The target is a DUF2653 domain-containing protein.

Target sequence: MKIFFDEQDVANAICVYVADLEGIRPESVQIEFQFNEDDGVSCDVSANHRNLVYFEQQISDAIGFYLDEIHRFSSYSMEIIIGFDEDEGITSEIAFTYS

Starting binder sequence: NPNKINVVALENVRVTLRLDEEGEETVHFNVSPEGITEEELEETMRAVLKAIKELYGGKGKEAQIREYLRMLRIFLQPYVKKQ

Computed backbone of the complex, before any changes:
């Protein structure tokens, strides 16, 4: 089974992940995605008056956290691929295997 | 997109399926921030079951279909509105 995350889905995962790390509500997290053909996908994150940049590994970590904590997929191995589509923006495909 | 199938469109949930070039299905959920009702969950489960059965055409994939539905329910359950 594979799950597709559109840009809003990826944004929600990052907000939930950052909120957990910072001890704040997800609604208090602001993000802005960027794509560069040379550097790939990144995300500017603003929380608790701090600014930082998430690259693909941190975005992957956020998606994994979101699926483990919110949707209880912890019994499955996950392969997370971050992508960019001109029509849909930032995307992810998550492939699950039972392990 | 010719490989994109709208499986269900309810008040609080929309589910689409996509097939890749290798014939593997990918599911996309669009769920309202307010969540879904238990009725919407069950209707979604029935609609996805119907769509997957039509894709496989009774090709002896009952175990795979059952696992797919189990994972779908796990994914959707957190969005169910509490009474």
């Amino acid at each position: 089974m594979k799950i597709f995350f559109d840009e809003q889905d990826v944004a929600n995962a990052i907000c939930v992940y950052v909120a957990d790390l910072e001890g704040i509500r997800p609604e208090s997290v602001q993000i802005e995605f960027q794509f560069n053909e040379d550097d790939g996908v990144s995300c500017d994150v603003s929380a608790n008056h701090r600014n930082l940049v998430y690259f693909e590994q941190q975005i992957s970590d956020a998606i994994g956290f979101y699926l483990d904590e919110i949707h209880r997929f912890s019994s499955y191995s996950m392969e997370i691929i971050i992508g960019f589509d001109e029509d849909e923006g930032i995307t992810s495909e998550i492939a699950f295997t039972y392990s | 997109n010719p490989n994109k199938i709208n499986v269900v469109a309810l008040e609080n949930v929309r589910v689409t399926l996509r097939l890749d070039e290798e014939g593997e299905e990918t599911v996309h959920f669009n769920v309202s921030p307010e969540g879904i009702t238990e009725e919407e969950l069950e209707e979604t489960m029935r609609a996805v079951l119907k769509a997957i059965k039509e894709l496989y055409g009774g090709k002896g994939k009952e175990a795979q279909i059952r696992e797919y539905l189990r994972m779908l329910r796990i994914f959707l359950q957190p969005y169910v509105k509490k009474q």

Every structure and outcome described here is a computational prediction, not a laboratory measurement.

The first trial, Thr26→Phe/Ile74→Thr, is expected to hurt binding. In the starting design, which serves as the baseline, Thr26 on the binder's third strand lies against target Lys2, Ile3 and Phe4, while Ile74 on its second helix meets target Phe73. The variant cannot be placed on the target with confidence, so its contacts are unknown and neither edit can be singled out. Both are dropped.

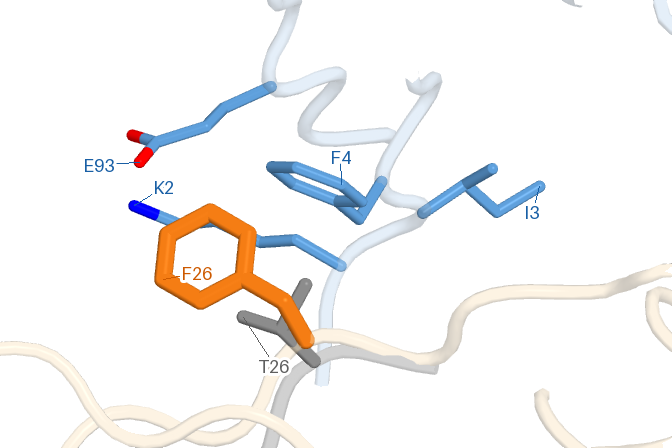
Thr26→Phe near target Lys2, Ile3, Phe4 and Glu93, with the old side chain in gray, the new one in orange and target residues in blue. Dashes in these pictures mark polar contacts in a single prediction; some don't hold up in repeat predictions, and the text doesn't count them.

With Glu67→Leu/Tyr68→Gly, predicted binding is reduced. On the baseline's second helix, Glu67 hydrogen-bonds to target Tyr76 and Tyr68 rests against target Met1. A leucine side chain cannot form that bond, and glycine offers little packing surface and tends to destabilize helices. Either could matter, but the modelled complex is too uncertain to tell, and the baseline stands.

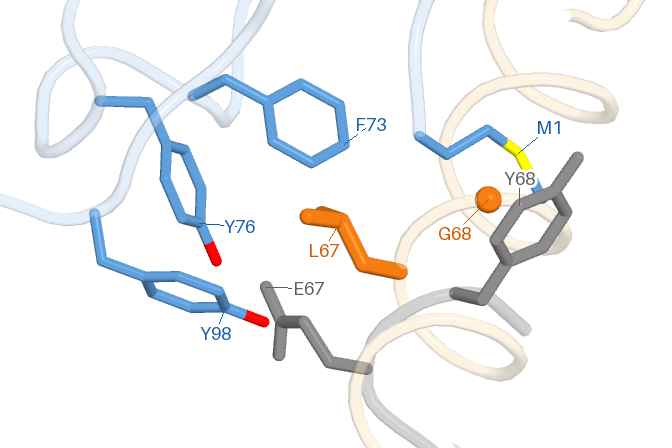
Glu67→Leu/Tyr68→Gly, shown with target Met1, Phe73, Tyr76 and Tyr98.

Glu25→Trp, on the third strand, also lowers predicted binding. The original glutamate only grazes target Lys2, and no reliable arrangement of the two proteins emerges with tryptophan. The large ring system may be hard to accommodate, although the contacts offer no explanation. The edit is discarded.

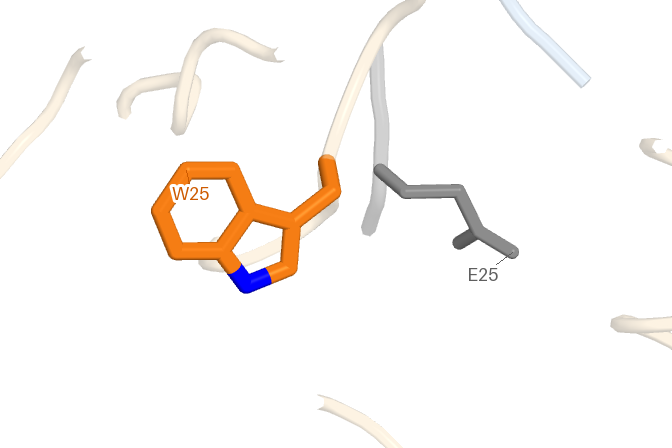
Glu25→Trp, with no target residue near enough to be drawn.

The next trial makes Leu72→Ile in the second helix, and predicted binding is greatly improved. Leucine only brushes target Met1, and isoleucine has no persistent target contact. Elsewhere, binder Phe75 gains packing against target Leu67, while binder Asp20 loses its salt bridge to target Lys2. Moving the side-chain branch closer to the backbone may adjust how the helix sits, but direct contacts do not explain so large a gain. This variant becomes the baseline.

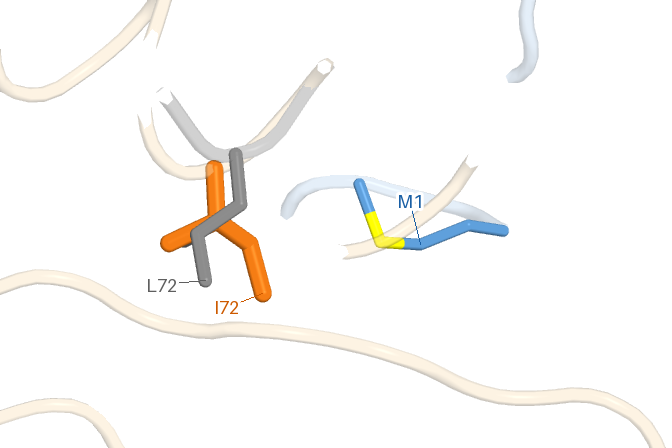
Leu72→Ile, shown with target Met1.

Glu24→Val leaves predicted binding essentially unchanged. This third-strand position trades contact with target Lys2 for contact with Met1, a reasonable partner for a small nonpolar side chain. Binder Arg70 also gains a hydrogen bond to target Tyr98, and binder Val27 loses contact with target Ile3. These changes may offset one another, and Glu24 is retained.

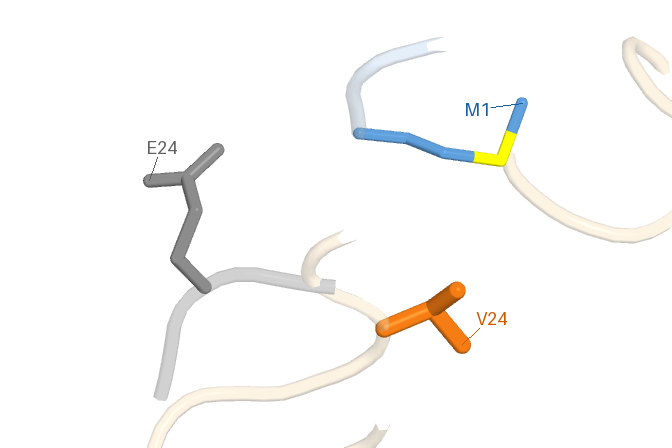
Glu24→Val beside target Met1, with the old binder superimposed on the new pose.

Ile74→Gln, in the second helix, is expected to help. Isoleucine simply leans on target Phe73, whereas glutamine keeps that contact and adds hydrogen bonds to the backbone of target His71 and Arg72. Here a target helix gives way to a loop, a setting that often leaves backbone groups free to bond. Glutamine probably suits it by offering an amide on a stem that can still meet the aromatic ring. The edit joins Ile72 in the baseline, where binder Pro78 now also touches target Ile70.

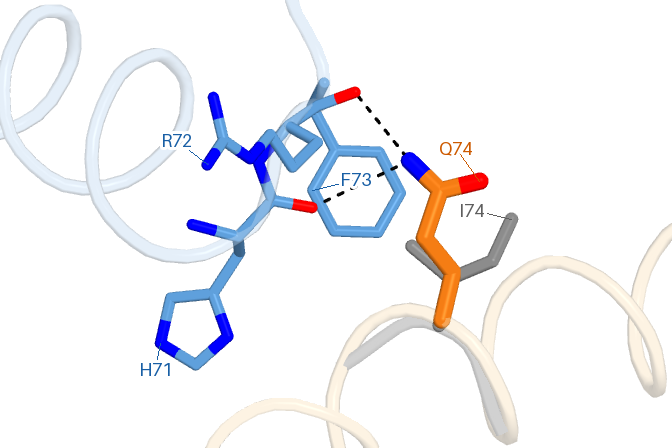
Ile74→Gln among target His71, Arg72 and Phe73.

After Val27→Tyr/Phe29→Tyr, predicted binding is sharply reduced. Both third-strand positions keep their partners: residue 27 touches target Met1 and pairs its backbone with target Lys2 and Phe4, and residue 29 lies against target Ile3. Binder Ile72 even gains contact with target Met1, and binder Tyr79 a hydrogen bond to target His71, so the contacts do not account for the loss. Crowding at 27 or a poorly satisfied hydroxyl at 29 is possible, but the pair does not separate them. Neither edit is kept.

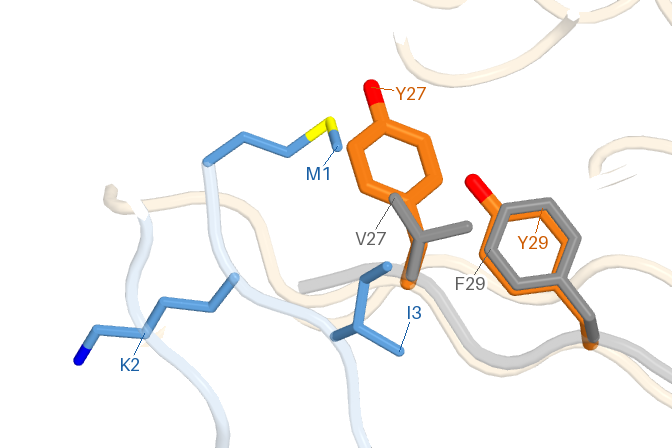
Val27→Tyr/Phe29→Tyr alongside target Met1, Lys2 and Ile3.

The charge reversal Glu25→Lys makes no appreciable difference to predicted binding. Both residues form a main-chain hydrogen bond with the backbone of target Lys2. Because that bond does not involve the side chain, charge seems to matter little here. The baseline stays as it is.

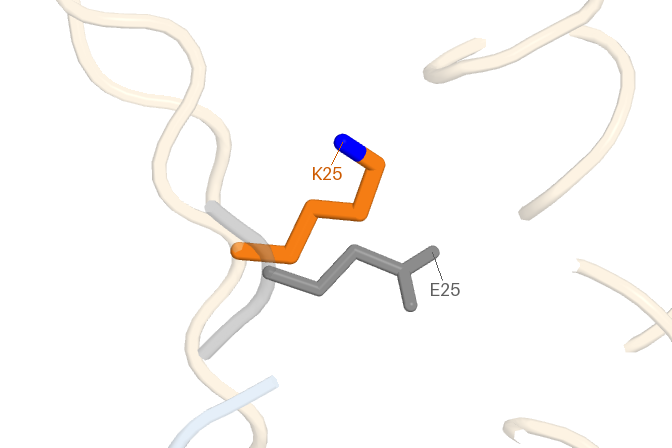
Glu25→Lys, with no target residue within drawing distance.

Thr26→Tyr/Pro78→Val is expected to hurt. On the strand, threonine contacts target Lys2 and Phe4, while tyrosine contacts Lys2 and Glu93. On the helix, proline meets target Ile70 and His71, while valine reaches only His71. Each position thus gives up a hydrophobic partner, and either loss could underlie the outcome. The pair is set aside.

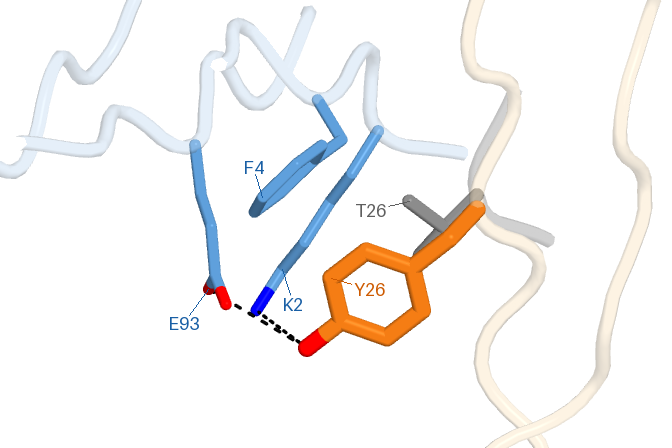
Thr26→Tyr, shown with target Lys2, Phe4 and Glu93.

Predicted binding holds steady with Glu24→Phe. The ring lies against target Lys2, as the glutamate does, which suggests that this contact does not depend on a negative charge. Lysine's long hydrocarbon stem can accept quite different neighbours. The edit is not carried forward.

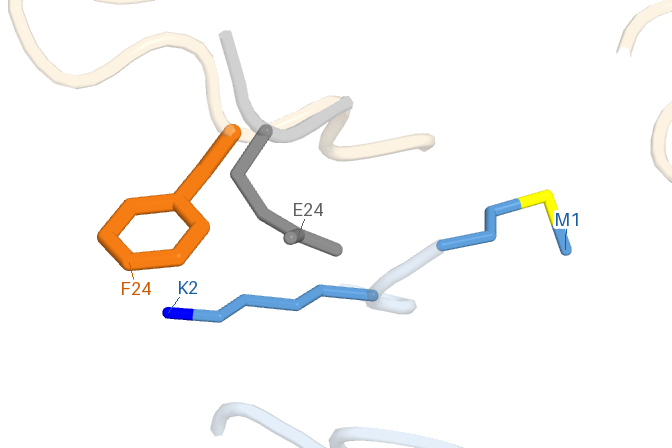
Glu24→Phe next to target Met1 and Lys2.

Glu25→Leu/Tyr68→Asp alters strand and helix together, and predicted binding is improved. Leu25 preserves the backbone bond to target Lys2 and adds packing against target Met1, which Asp68 touches as the tyrosine did. Binder Ile72 now reaches Met1 too, while binder Glu67 loses contact with target Tyr98. New aliphatic contacts around the methionine are a plausible reason for the gain, though the credit cannot be assigned to either edit alone. Both enter the baseline.

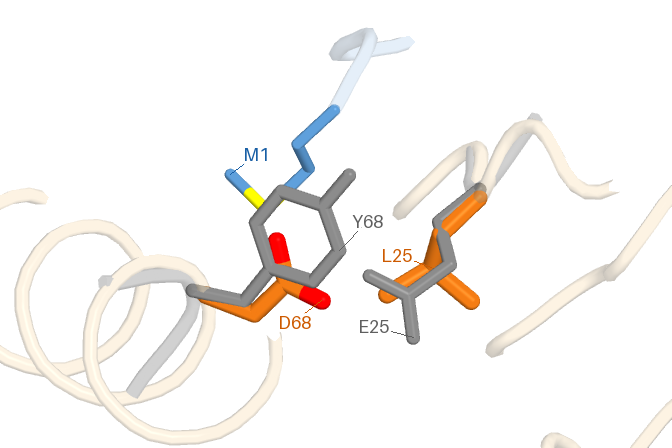
Glu25→Leu/Tyr68→Asp, shown with target Met1.

Leu25→Met is expected neither to help nor to hurt. The new side chain is similarly nonpolar, and the residue keeps both the packing against target Met1 and the backbone bond to target Lys2. Binder Thr26 loses contact with target Phe4 at no evident net cost. Leucine remains in the baseline.

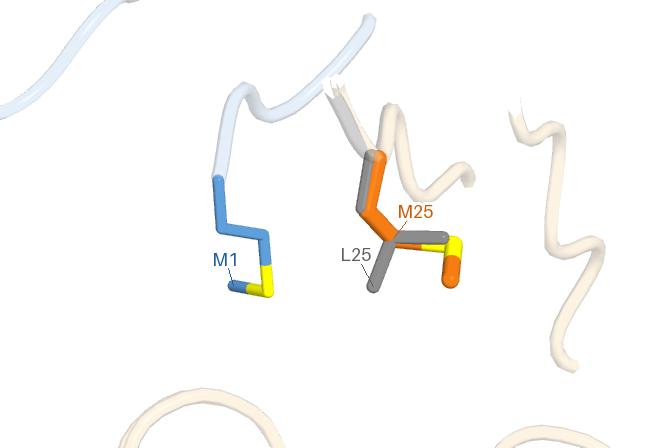
Leu25→Met beside target Met1.

With Thr26→Val, predicted binding is again about the same. Replacing the hydroxyl with a methyl group keeps the branched shape and the contact with target Lys2, but not the contact with target Phe4. Meanwhile binder Asp20 forms a salt bridge with target Lys2, and binder Glu24 settles against target Met1. The hydroxyl appears dispensable, though these gains could mask a cost. Thr26 is retained.

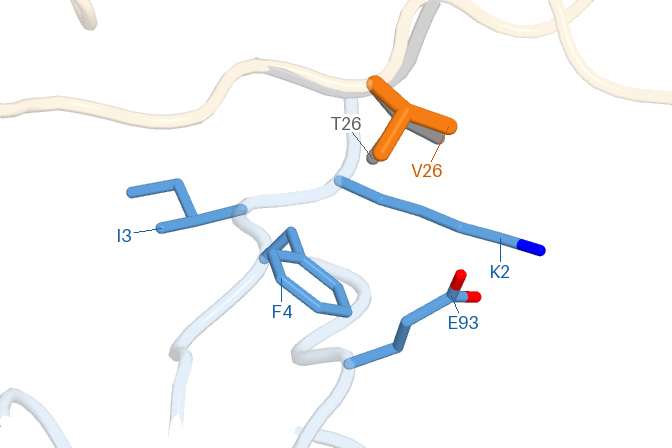
Thr26→Val near target Lys2, Ile3, Phe4 and Glu93.

Arg70→Leu/Gln74→Tyr reduces predicted binding. Binder Arg70 hydrogen-bonds to target Tyr76, whereas the shorter, nonpolar leucine finds no lasting partner. Tyr74 still meets target Phe73 but lacks glutamine's bonds to the backbone of target His71 and Arg72. The loss of polar links along the second helix is the likely cause, with each edit's share unresolved. The baseline keeps both of its residues.

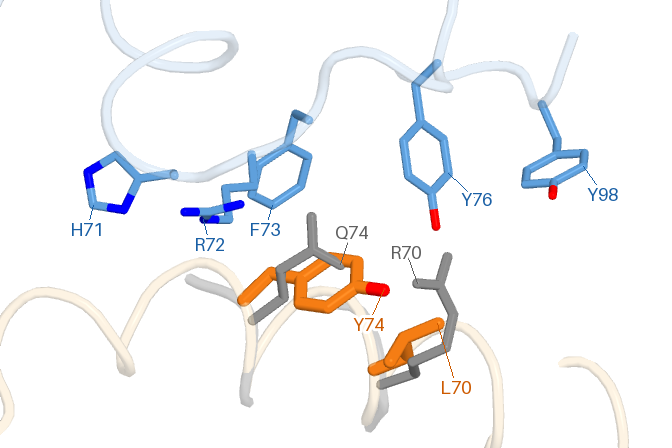
Arg70→Leu/Gln74→Tyr, shown with target His71, Arg72, Phe73, Tyr76 and Tyr98.

Glu24→Trp/Pro78→Phe has little net effect on predicted binding. Glu24 hydrogen-bonds to the backbone of target Met1 and touches Lys2, while tryptophan gives up the bond and spreads across target Met1, Lys2 and Ala95. Phe78 keeps proline's partners, target Ile70 and His71. However, binder Leu25 loses contact with target Met1, and binder Phe75 with target Phe5, so the added bulk seems only to redistribute packing. Neither edit is adopted.

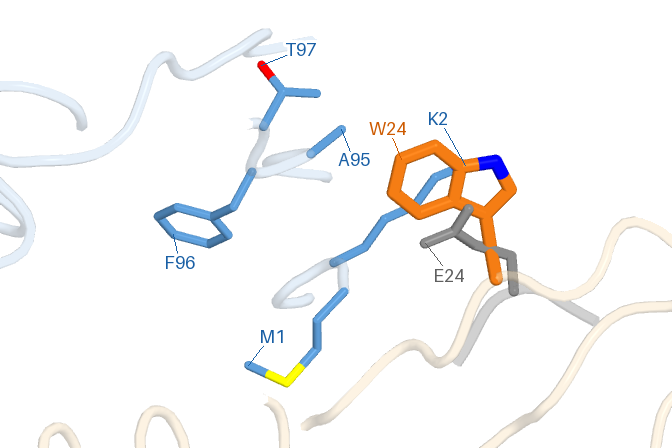
Glu24→Trp, shown with target Met1, Lys2, Ala95, Phe96 and Thr97.

Asn3→Leu/His28→Lys leaves predicted binding roughly level with the baseline. Binder position 3 lies in a loop and makes no sustained target contact with either side chain. On the third strand, His28 lies against target Phe4 and Asp6 and hydrogen-bonds to Asp6 and Asp9. Lysine keeps the packing and replaces those bonds with a salt bridge to Asp6, perhaps a comparable way to engage this acidic patch. Binder Glu67 also gains a hydrogen bond to target Tyr98. The baseline is unchanged.

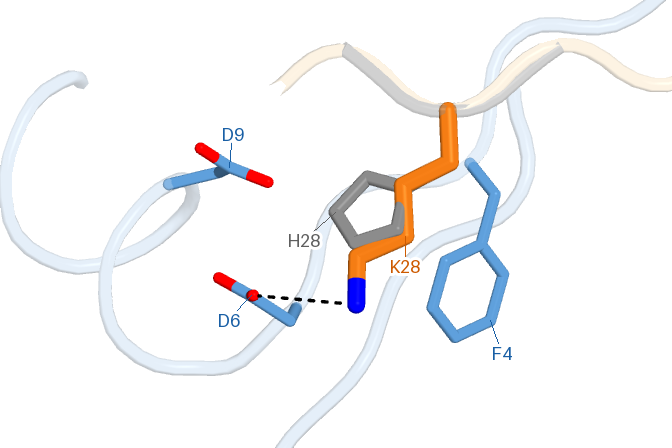
His28→Lys near target Phe4, Asp6 and Asp9.

The best design overall carries Glu25→Leu/Tyr68→Asp/Leu72→Ile/Ile74→Gln. Its predicted binding is greatly improved over the starting design, and its interface is modelled with confidence.

Final binder sequence: NPNKINVVALENVRVTLRLDEEGELTVHFNVSPEGITEEELEETMRAVLKAIKELYGGKGKEAQIREDLRMIRQFLQPYVKKQ

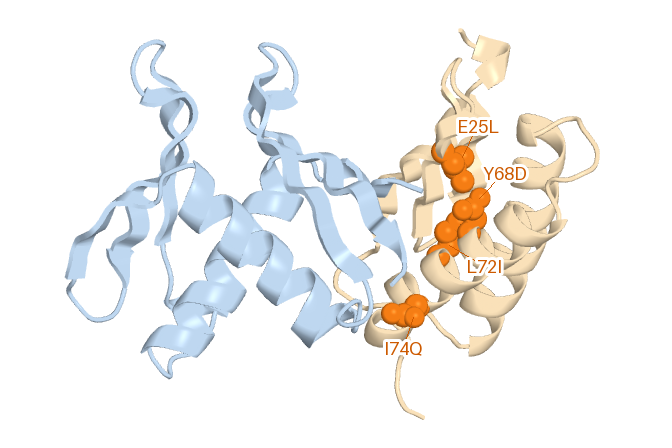
The whole final complex, with the target in pale blue, the binder in pale orange and the side chains that differ from the start as orange spheres.

The predictions favor a binder that pairs one strand with the target's N-terminal strand and lays a helix against the neighbouring hydrophobic and aromatic residues. On the binder's strand, positions 25 and 27 supply backbone hydrogen bonds and pack against target Met1, with leucine or methionine suiting 25 and valine serving at 27. Position 26 takes a small branched residue, Phe29 covers target Ile3, and histidine or lysine at 28 addresses the acidic patch at target Asp6. Position 24 tolerates varied side chains without evident benefit.

On the binder's helix, Met71 and Phe75 make the broadest nonpolar contacts, both meeting target Phe73, and Tyr79 hydrogen-bonds to target Tyr66, although no trial tests these three. The clearest preferences are for isoleucine over leucine at 72, probably for an indirect reason, and for glutamine at 74, which combines packing with bonds to the target backbone. Glu67 and Arg70 provide polar links to target Tyr76, Asp68 touches target Met1, and Pro78 spans target Ile70 and His71.

The predictions disfavor tryptophan at binder position 25. On the less specific evidence of paired edits, they also argue against aromatic residues at 26, tyrosines at 27 and 29 together, and replacing the helix's hydrogen-bonding side chains with ones that give up those bonds.